Designing a minibinder against a RelE/ParE family toxin

The starting design is an 87-residue helical minibinder with no reliably predicted way of sitting on its target, a bacterial RelE/ParE family toxin from a type II toxin-antitoxin system. Structures and outcomes here are all computed, not measured in an assay.

Target sequence: MPETRVIFFQDDRGEVPVLKWLNKLLKQDRKGYANCIARIEQLAEYGFELRRPAADFLRDGIYELRAKHIRVQYRILYFFHGQNVVILAHAIIKEDNQVPEREIDLALTYKNLFILNSEVHTYIESEEETDEEN

Starting binder: MTLEEAQAKLVILTAEAAAALKSNYRDIDKAQDELYLFEDDVEEALEQSRKENGTAQDADFQQILKVIEDLMTQLVERRAELLAASQ

In silico complex, binder last:
């Protein structure tokens, strides 16, 4: 049973960046997708206690969740809302030794939007949604 | 880390992964973390070997990386089975 609720950030246009990124990854690299899902499930289990190598702090309340497959490294940037809620904000394929500052800034922008109006920026899953978005 | 040291550690981690596949969710997570870190060590060893030996050891290091990938795939799949069974 997960002890931490994991929520996808939803932007002003109704797009869900991390979910869209994961759906794309599923089509291109099923094993990479599975590794990312396993890490998300660990984040739900362990919450703020999740640490290296699975997760690390970046800055300004933004954390990175770490996954990889073969030589491709994935990062899902997230932040906490209270002690028991995590918001998945932005996901990337890491190409350098560090997560680029622009990617952290984007996650921070999403964090700030979420703080201002969390209900608008909380994705609520629909049972019929995945087939209709393409 | 030398090729010989990497090969010896792979034997150990393979045994630990096999045990984790027969065990609980937390043992699987621990085995995944160990393999994740070991994969980084192997990639660094491969790069160092290329500086010192050219490509002479590439095939052997690549085989280690392939085994790590296969073990991690099994652990991820088993983890998913355990979660599905616990609902």

Each design mutates the best binder so far, called the working design, and is compared with it.

1. Is a design with aspartate 40 to tryptophan and arginine 79 to alanine a stronger binder? No, it is predicted to be weaker. It trades charges on the binder's second and third helices for a large ring and a methyl group. Neither version has a dependable pose, so contacts cannot explain the loss.

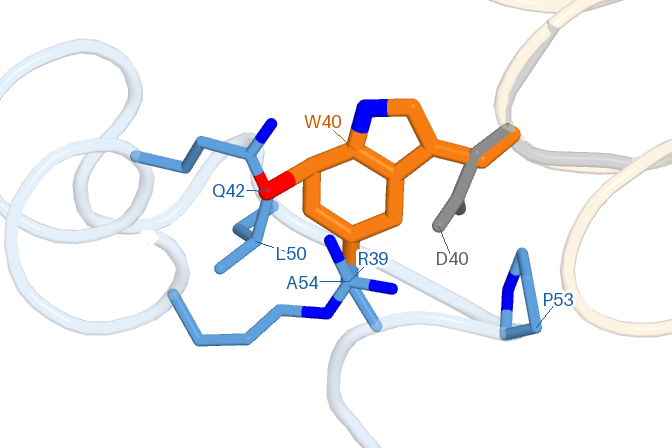
Aspartate 40 to tryptophan near target Arg39, Gln42 and Pro53, with the old side chain gray, the new one orange and target residues blue. Throughout, dashed lines are the polar contacts of just the one model drawn; the text counts only contacts that most of the models share.

2. Is aspartate 33 to arginine, with aspartate 40 to serine, an improvement or a regression? A predicted regression. The second helix loses two negative charges and gains a positive one, and its placement stays uncertain.

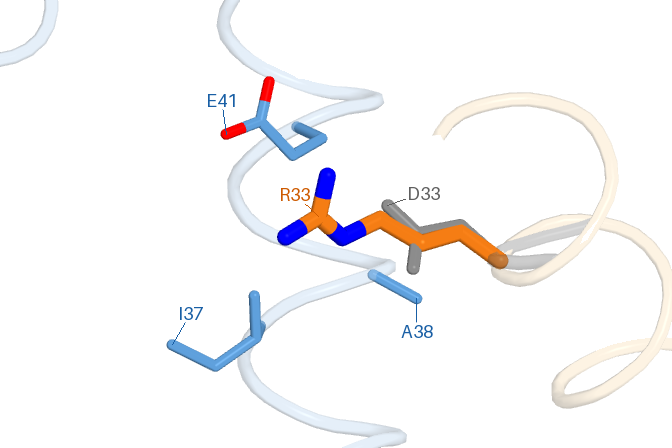
Aspartate 33 to arginine, with target Ile37, Ala38 and Glu41.

3. Might arginine 79 to serine be expected to bind more poorly? Yes, poorer binding is expected. A short, neutral side chain replaces a long, charged one on the third helix, with no settled interface to show why that matters.

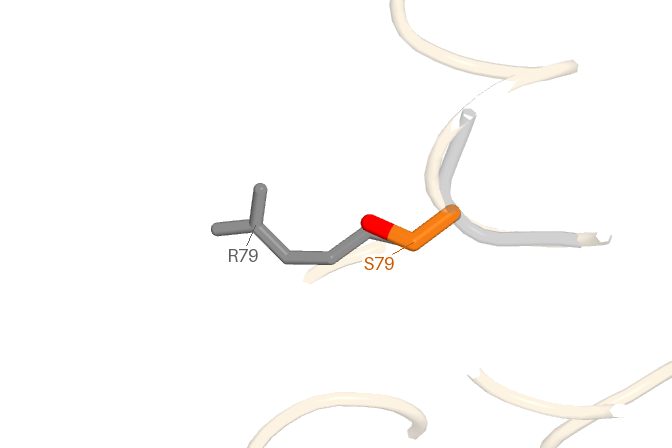
Arginine 79 to serine, with no target residue close enough to draw.

4. What happens with tyrosine 25 to phenylalanine and arginine 79 to lysine? Predicted binding gets weaker. Both mutations are conservative, keeping a ring on the second helix and a positive charge on the third. The pose remains unresolved, and neither can be blamed alone.

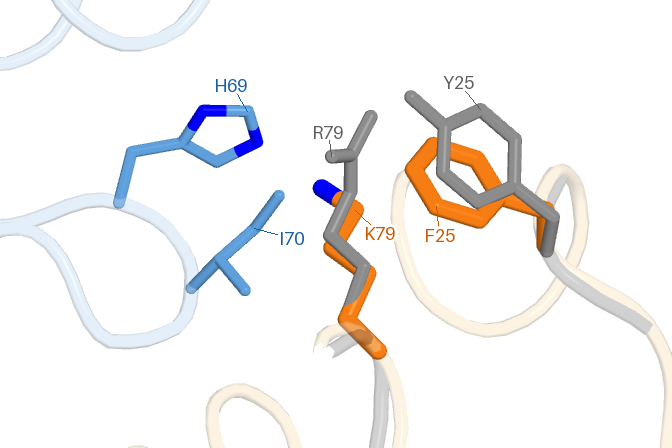
Tyrosine 25 to phenylalanine and arginine 79 to lysine, with target His69 and Ile70.

5. Does threonine 73 to isoleucine weaken or strengthen the association? It weakens it in the model. This third-helix position loses its hydroxyl and becomes more hydrophobic, but the binder still finds no definite seat.

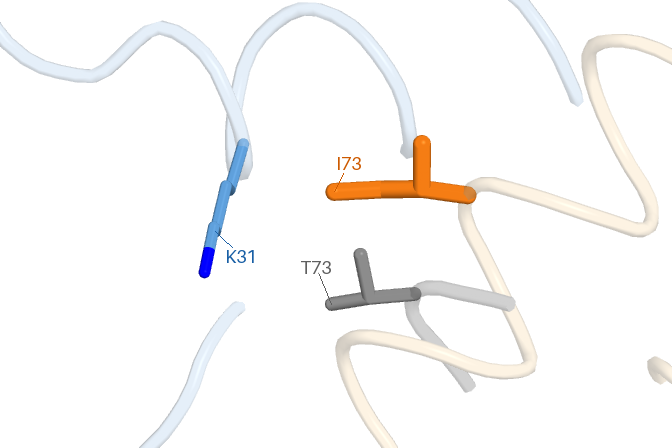
Threonine 73 to isoleucine, with target Lys31.

6. Does arginine 79 to leucine make a weaker binder? Yes, as predicted, and again without a trustworthy pose. Every design replacing Arg79 has fallen behind, hinting that arginine is useful here.

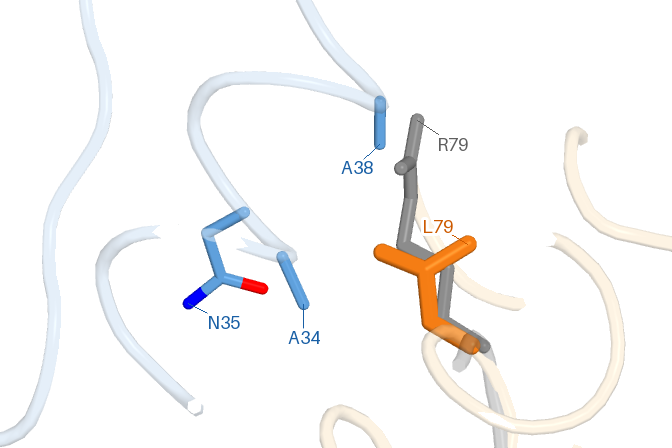
Arginine 79 to leucine, with target Ala34, Asn35 and Ala38.

7. Does aspartate 29 to asparagine, with glutamate 43 to threonine, give a stronger binder? No, the prediction is weaker. Two second-helix acids become neutral, and there are no reliable contacts to interpret.

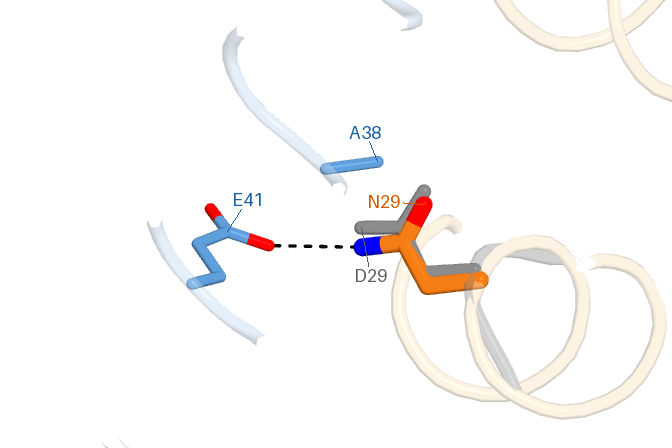
Aspartate 29 to asparagine, with target Ala38 and Glu41.

8. Is aspartate 29 to tryptophan a step forward or back? A step back in computed binding. The large ring offers more surface for packing, yet the binder's position stays undetermined.

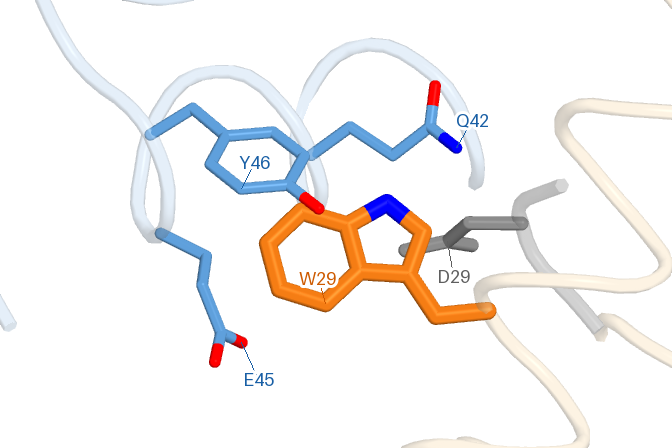
Aspartate 29 to tryptophan, with target Gln42, Glu45 and Tyr46.

9. Should we expect poorer binding from tyrosine 25 to glutamate with aspartate 29 to asparagine? Yes, we should. The pair removes a ring and moves a negative charge one turn along the second helix. Without a firm pose, the cause is unclear.

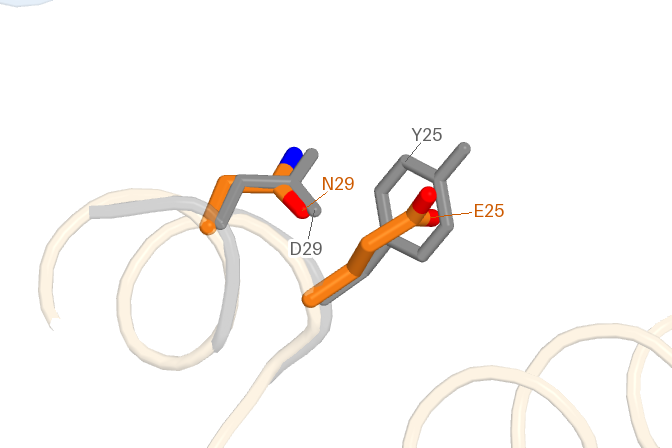
Tyrosine 25 to glutamate and aspartate 29 to asparagine, with no target residue close enough to draw.

10. What happens if we go with tyrosine 36 to phenylalanine? Predicted binding improves greatly, and this becomes the working design. A well-defined pose appears. Phe36, on the second helix, rests against the target's loop residue Pro53 and strand residues Arg66, Ala67 and Lys68, while its backbone hydrogen-bonds to Lys68. Only a hydroxyl has gone, which suggests that this patch suits a nonpolar ring and would bury a polar tip at a cost.

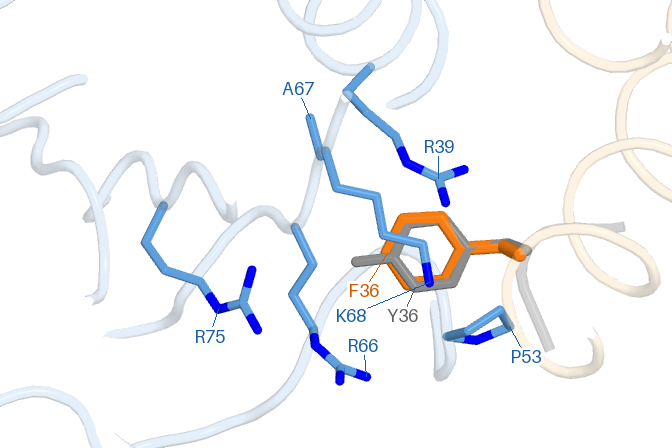
Tyrosine 36 to phenylalanine, with target Arg39, Pro53, Arg66, Ala67 and Lys68.

11. Does glutamate 69 to leucine loosen or tighten the association? It loosens it sharply in the model. The binder's Glu69, on the third helix, only grazes the target's His69 and Ile70, yet with leucine the pose is no longer dependable. Such light contacts do not explain so large a loss, though the position may need a polar or acidic group.

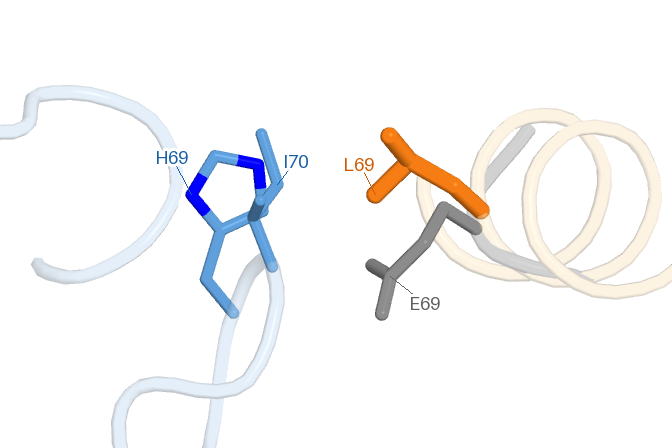
Glutamate 69 to leucine, with target His69 and Ile70.

12. Would glutamine 32 to tyrosine make the binder weaker? No, it is predicted to be much stronger, and the mutation is kept. On the second helix, Gln32 only brushes the target's Gln42, whereas Tyr32 lies against the target's Arg39. The binder's Phe36 now also packs against Arg39, and its Glu69 against target Ile70. Aromatic rings pair well with arginine's flat, charged end, so two rings meeting Arg39 plausibly account for the gain.

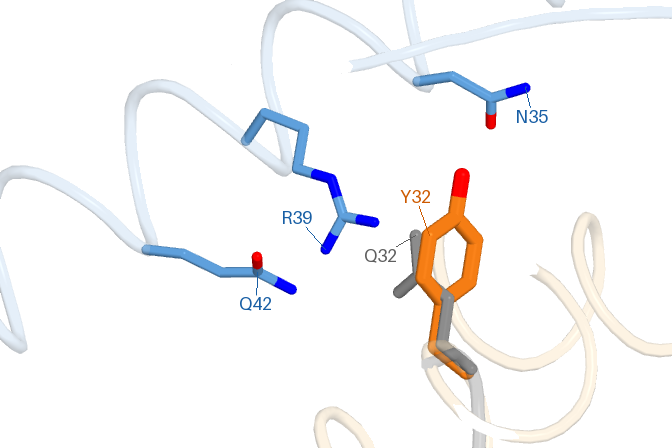
Glutamine 32 to tyrosine, with target Asn35, Arg39 and Gln42.

13. Is a design with tyrosine 25 to proline and phenylalanine 36 to valine a stronger binder? No, it is modelled as weaker. Tyr25 hydrogen-bonds to the target's Glu45 and packs against Glu45 and Tyr46, while proline merely skims Tyr46. Valine keeps only Pro53 among Phe36's target partners and loses the backbone hydrogen bond. The binder's Arg79 also stops packing against target Glu41. Both smaller side chains give up contacts, so either could contribute.

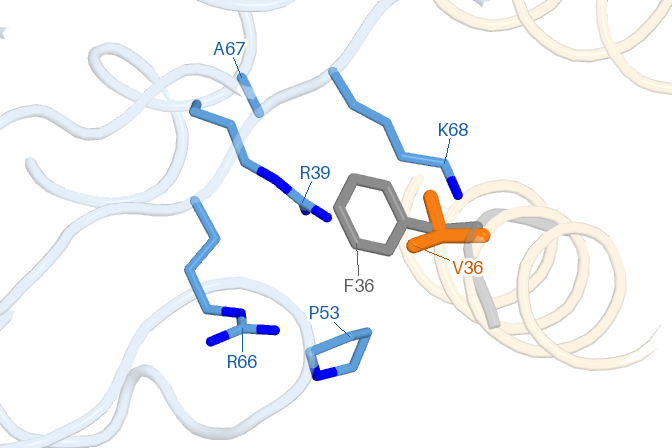
Phenylalanine 36 to valine, with target Arg39, Pro53, Arg66, Ala67 and Lys68.

14. Is tyrosine 25 to arginine, with glutamate 69 to aspartate, an improvement or a regression? A predicted improvement, and both mutations carry forward. Arg25 exchanges tyrosine's contacts for a salt bridge with the target's Glu45. Asp69 gives up glutamate's packing and hydrogen bond at target Ile70 for a salt bridge with target Lys31 and a hydrogen bond to target His69. The binder's Tyr32 gains a hydrogen bond to target Asn35. Its Arg79 also pairs with Glu45, although its Asp29 now lies near that like charge. Better charge matching seems likely to help, but this design cannot divide the credit.

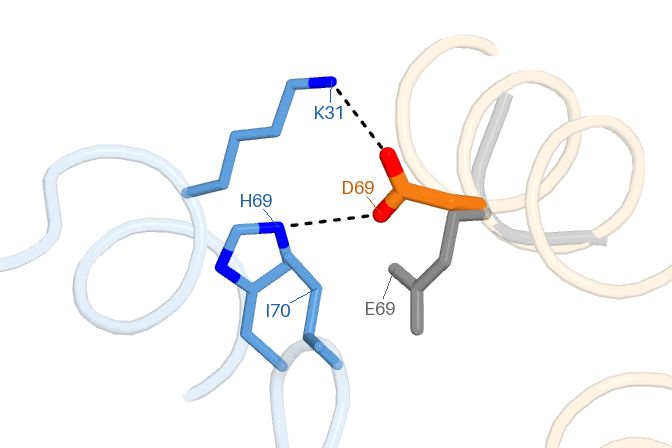
Glutamate 69 to aspartate, with target Lys31, His69 and Ile70.

15. Might returning aspartate 69 to glutamate give poorer binding? No, predicted binding is similar, and the working design keeps aspartate. Glutamate leaves the target's Lys31 and His69 to pack against Ile70 and hydrogen-bond to its backbone. The binder also loses Tyr32's bond to Asn35 and Arg79's packing against Glu41. Since either acid serves, Arg25 probably supplies most of the preceding gain.

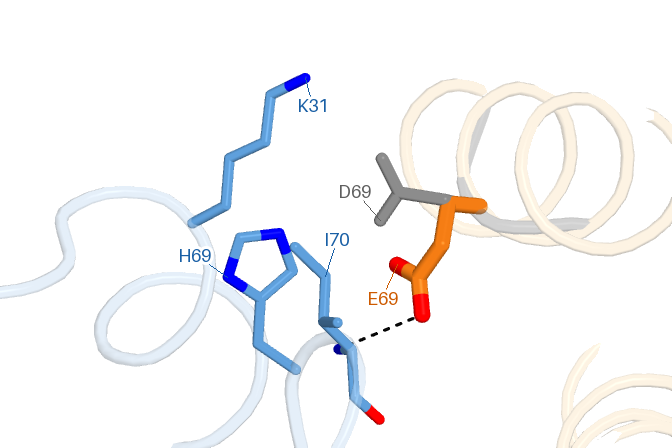
Aspartate 69 to glutamate, with target Lys31, His69 and Ile70.

16. What happens with phenylalanine 36 to methionine and leucine 37 to lysine? Predicted binding gets much weaker. Methionine still touches the target's Ala67 and Lys68 but loses Arg39, Pro53, Arg66 and the backbone hydrogen bond. Lysine packs against Pro53 as leucine does, while bringing positive charge toward an already basic patch. A new salt bridge from the binder's Glu43 to Lys68 does not compensate. The missing ring is a likely cause, though the two mutations are not separated.

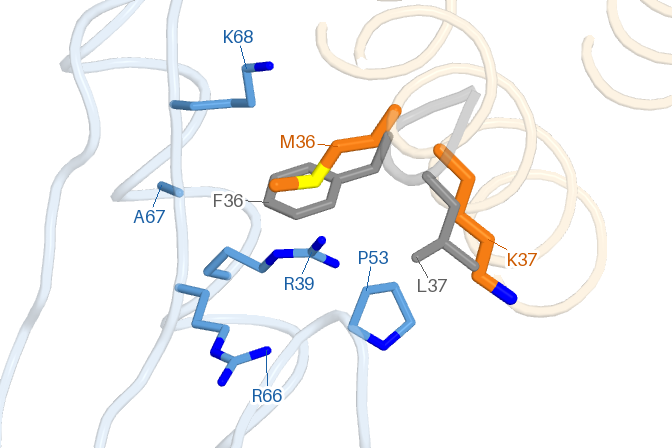
Phenylalanine 36 to methionine and leucine 37 to lysine, with target Arg39, Pro53, Arg66, Ala67 and Lys68.

The best overall is design 14, which carries Arg25, Tyr32, Phe36 and Asp69. It has a well-defined modelled interface and is predicted to bind far better than the start.

Final binder: MTLEEAQAKLVILTAEAAAALKSNRRDIDKAYDELFLFEDDVEEALEQSRKENGTAQDADFQQILKVIDDLMTQLVERRAELLAASQ

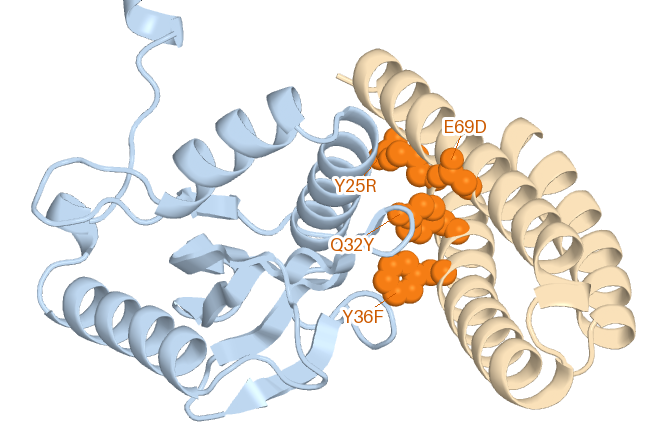
The final complex, with the target pale blue, the binder pale orange and side chains that differ from the start as orange spheres.

The predictions favor an aromatic center on the binder's second helix: phenylalanine at 36 against the target's Pro53 and Arg66 to Lys68, and tyrosine at 32 sharing Arg39 with it. Matching charges surround that center. Binder Asp33 pairs with target Arg39, Glu39 and Asp40 with Lys68, Arg25 with Glu45, and Arg79 with Glu41 and Glu45. Position 69 takes either acid. Binder Leu37, Val76 and Leu83 add nonpolar packing against target Pro53, Ala34 and Ala38, and Glu41 respectively, though none is tested alone.

The predictions disfavor tyrosine at 36 and leucine at 69. Valine or methionine at 36, proline at 25 and lysine at 37 also warrant caution, although each appears only in a pair. Replacing Arg79 or the acids at 29, 33 and 40 never helps, but that evidence is thinner because those designs lack a reliable pose.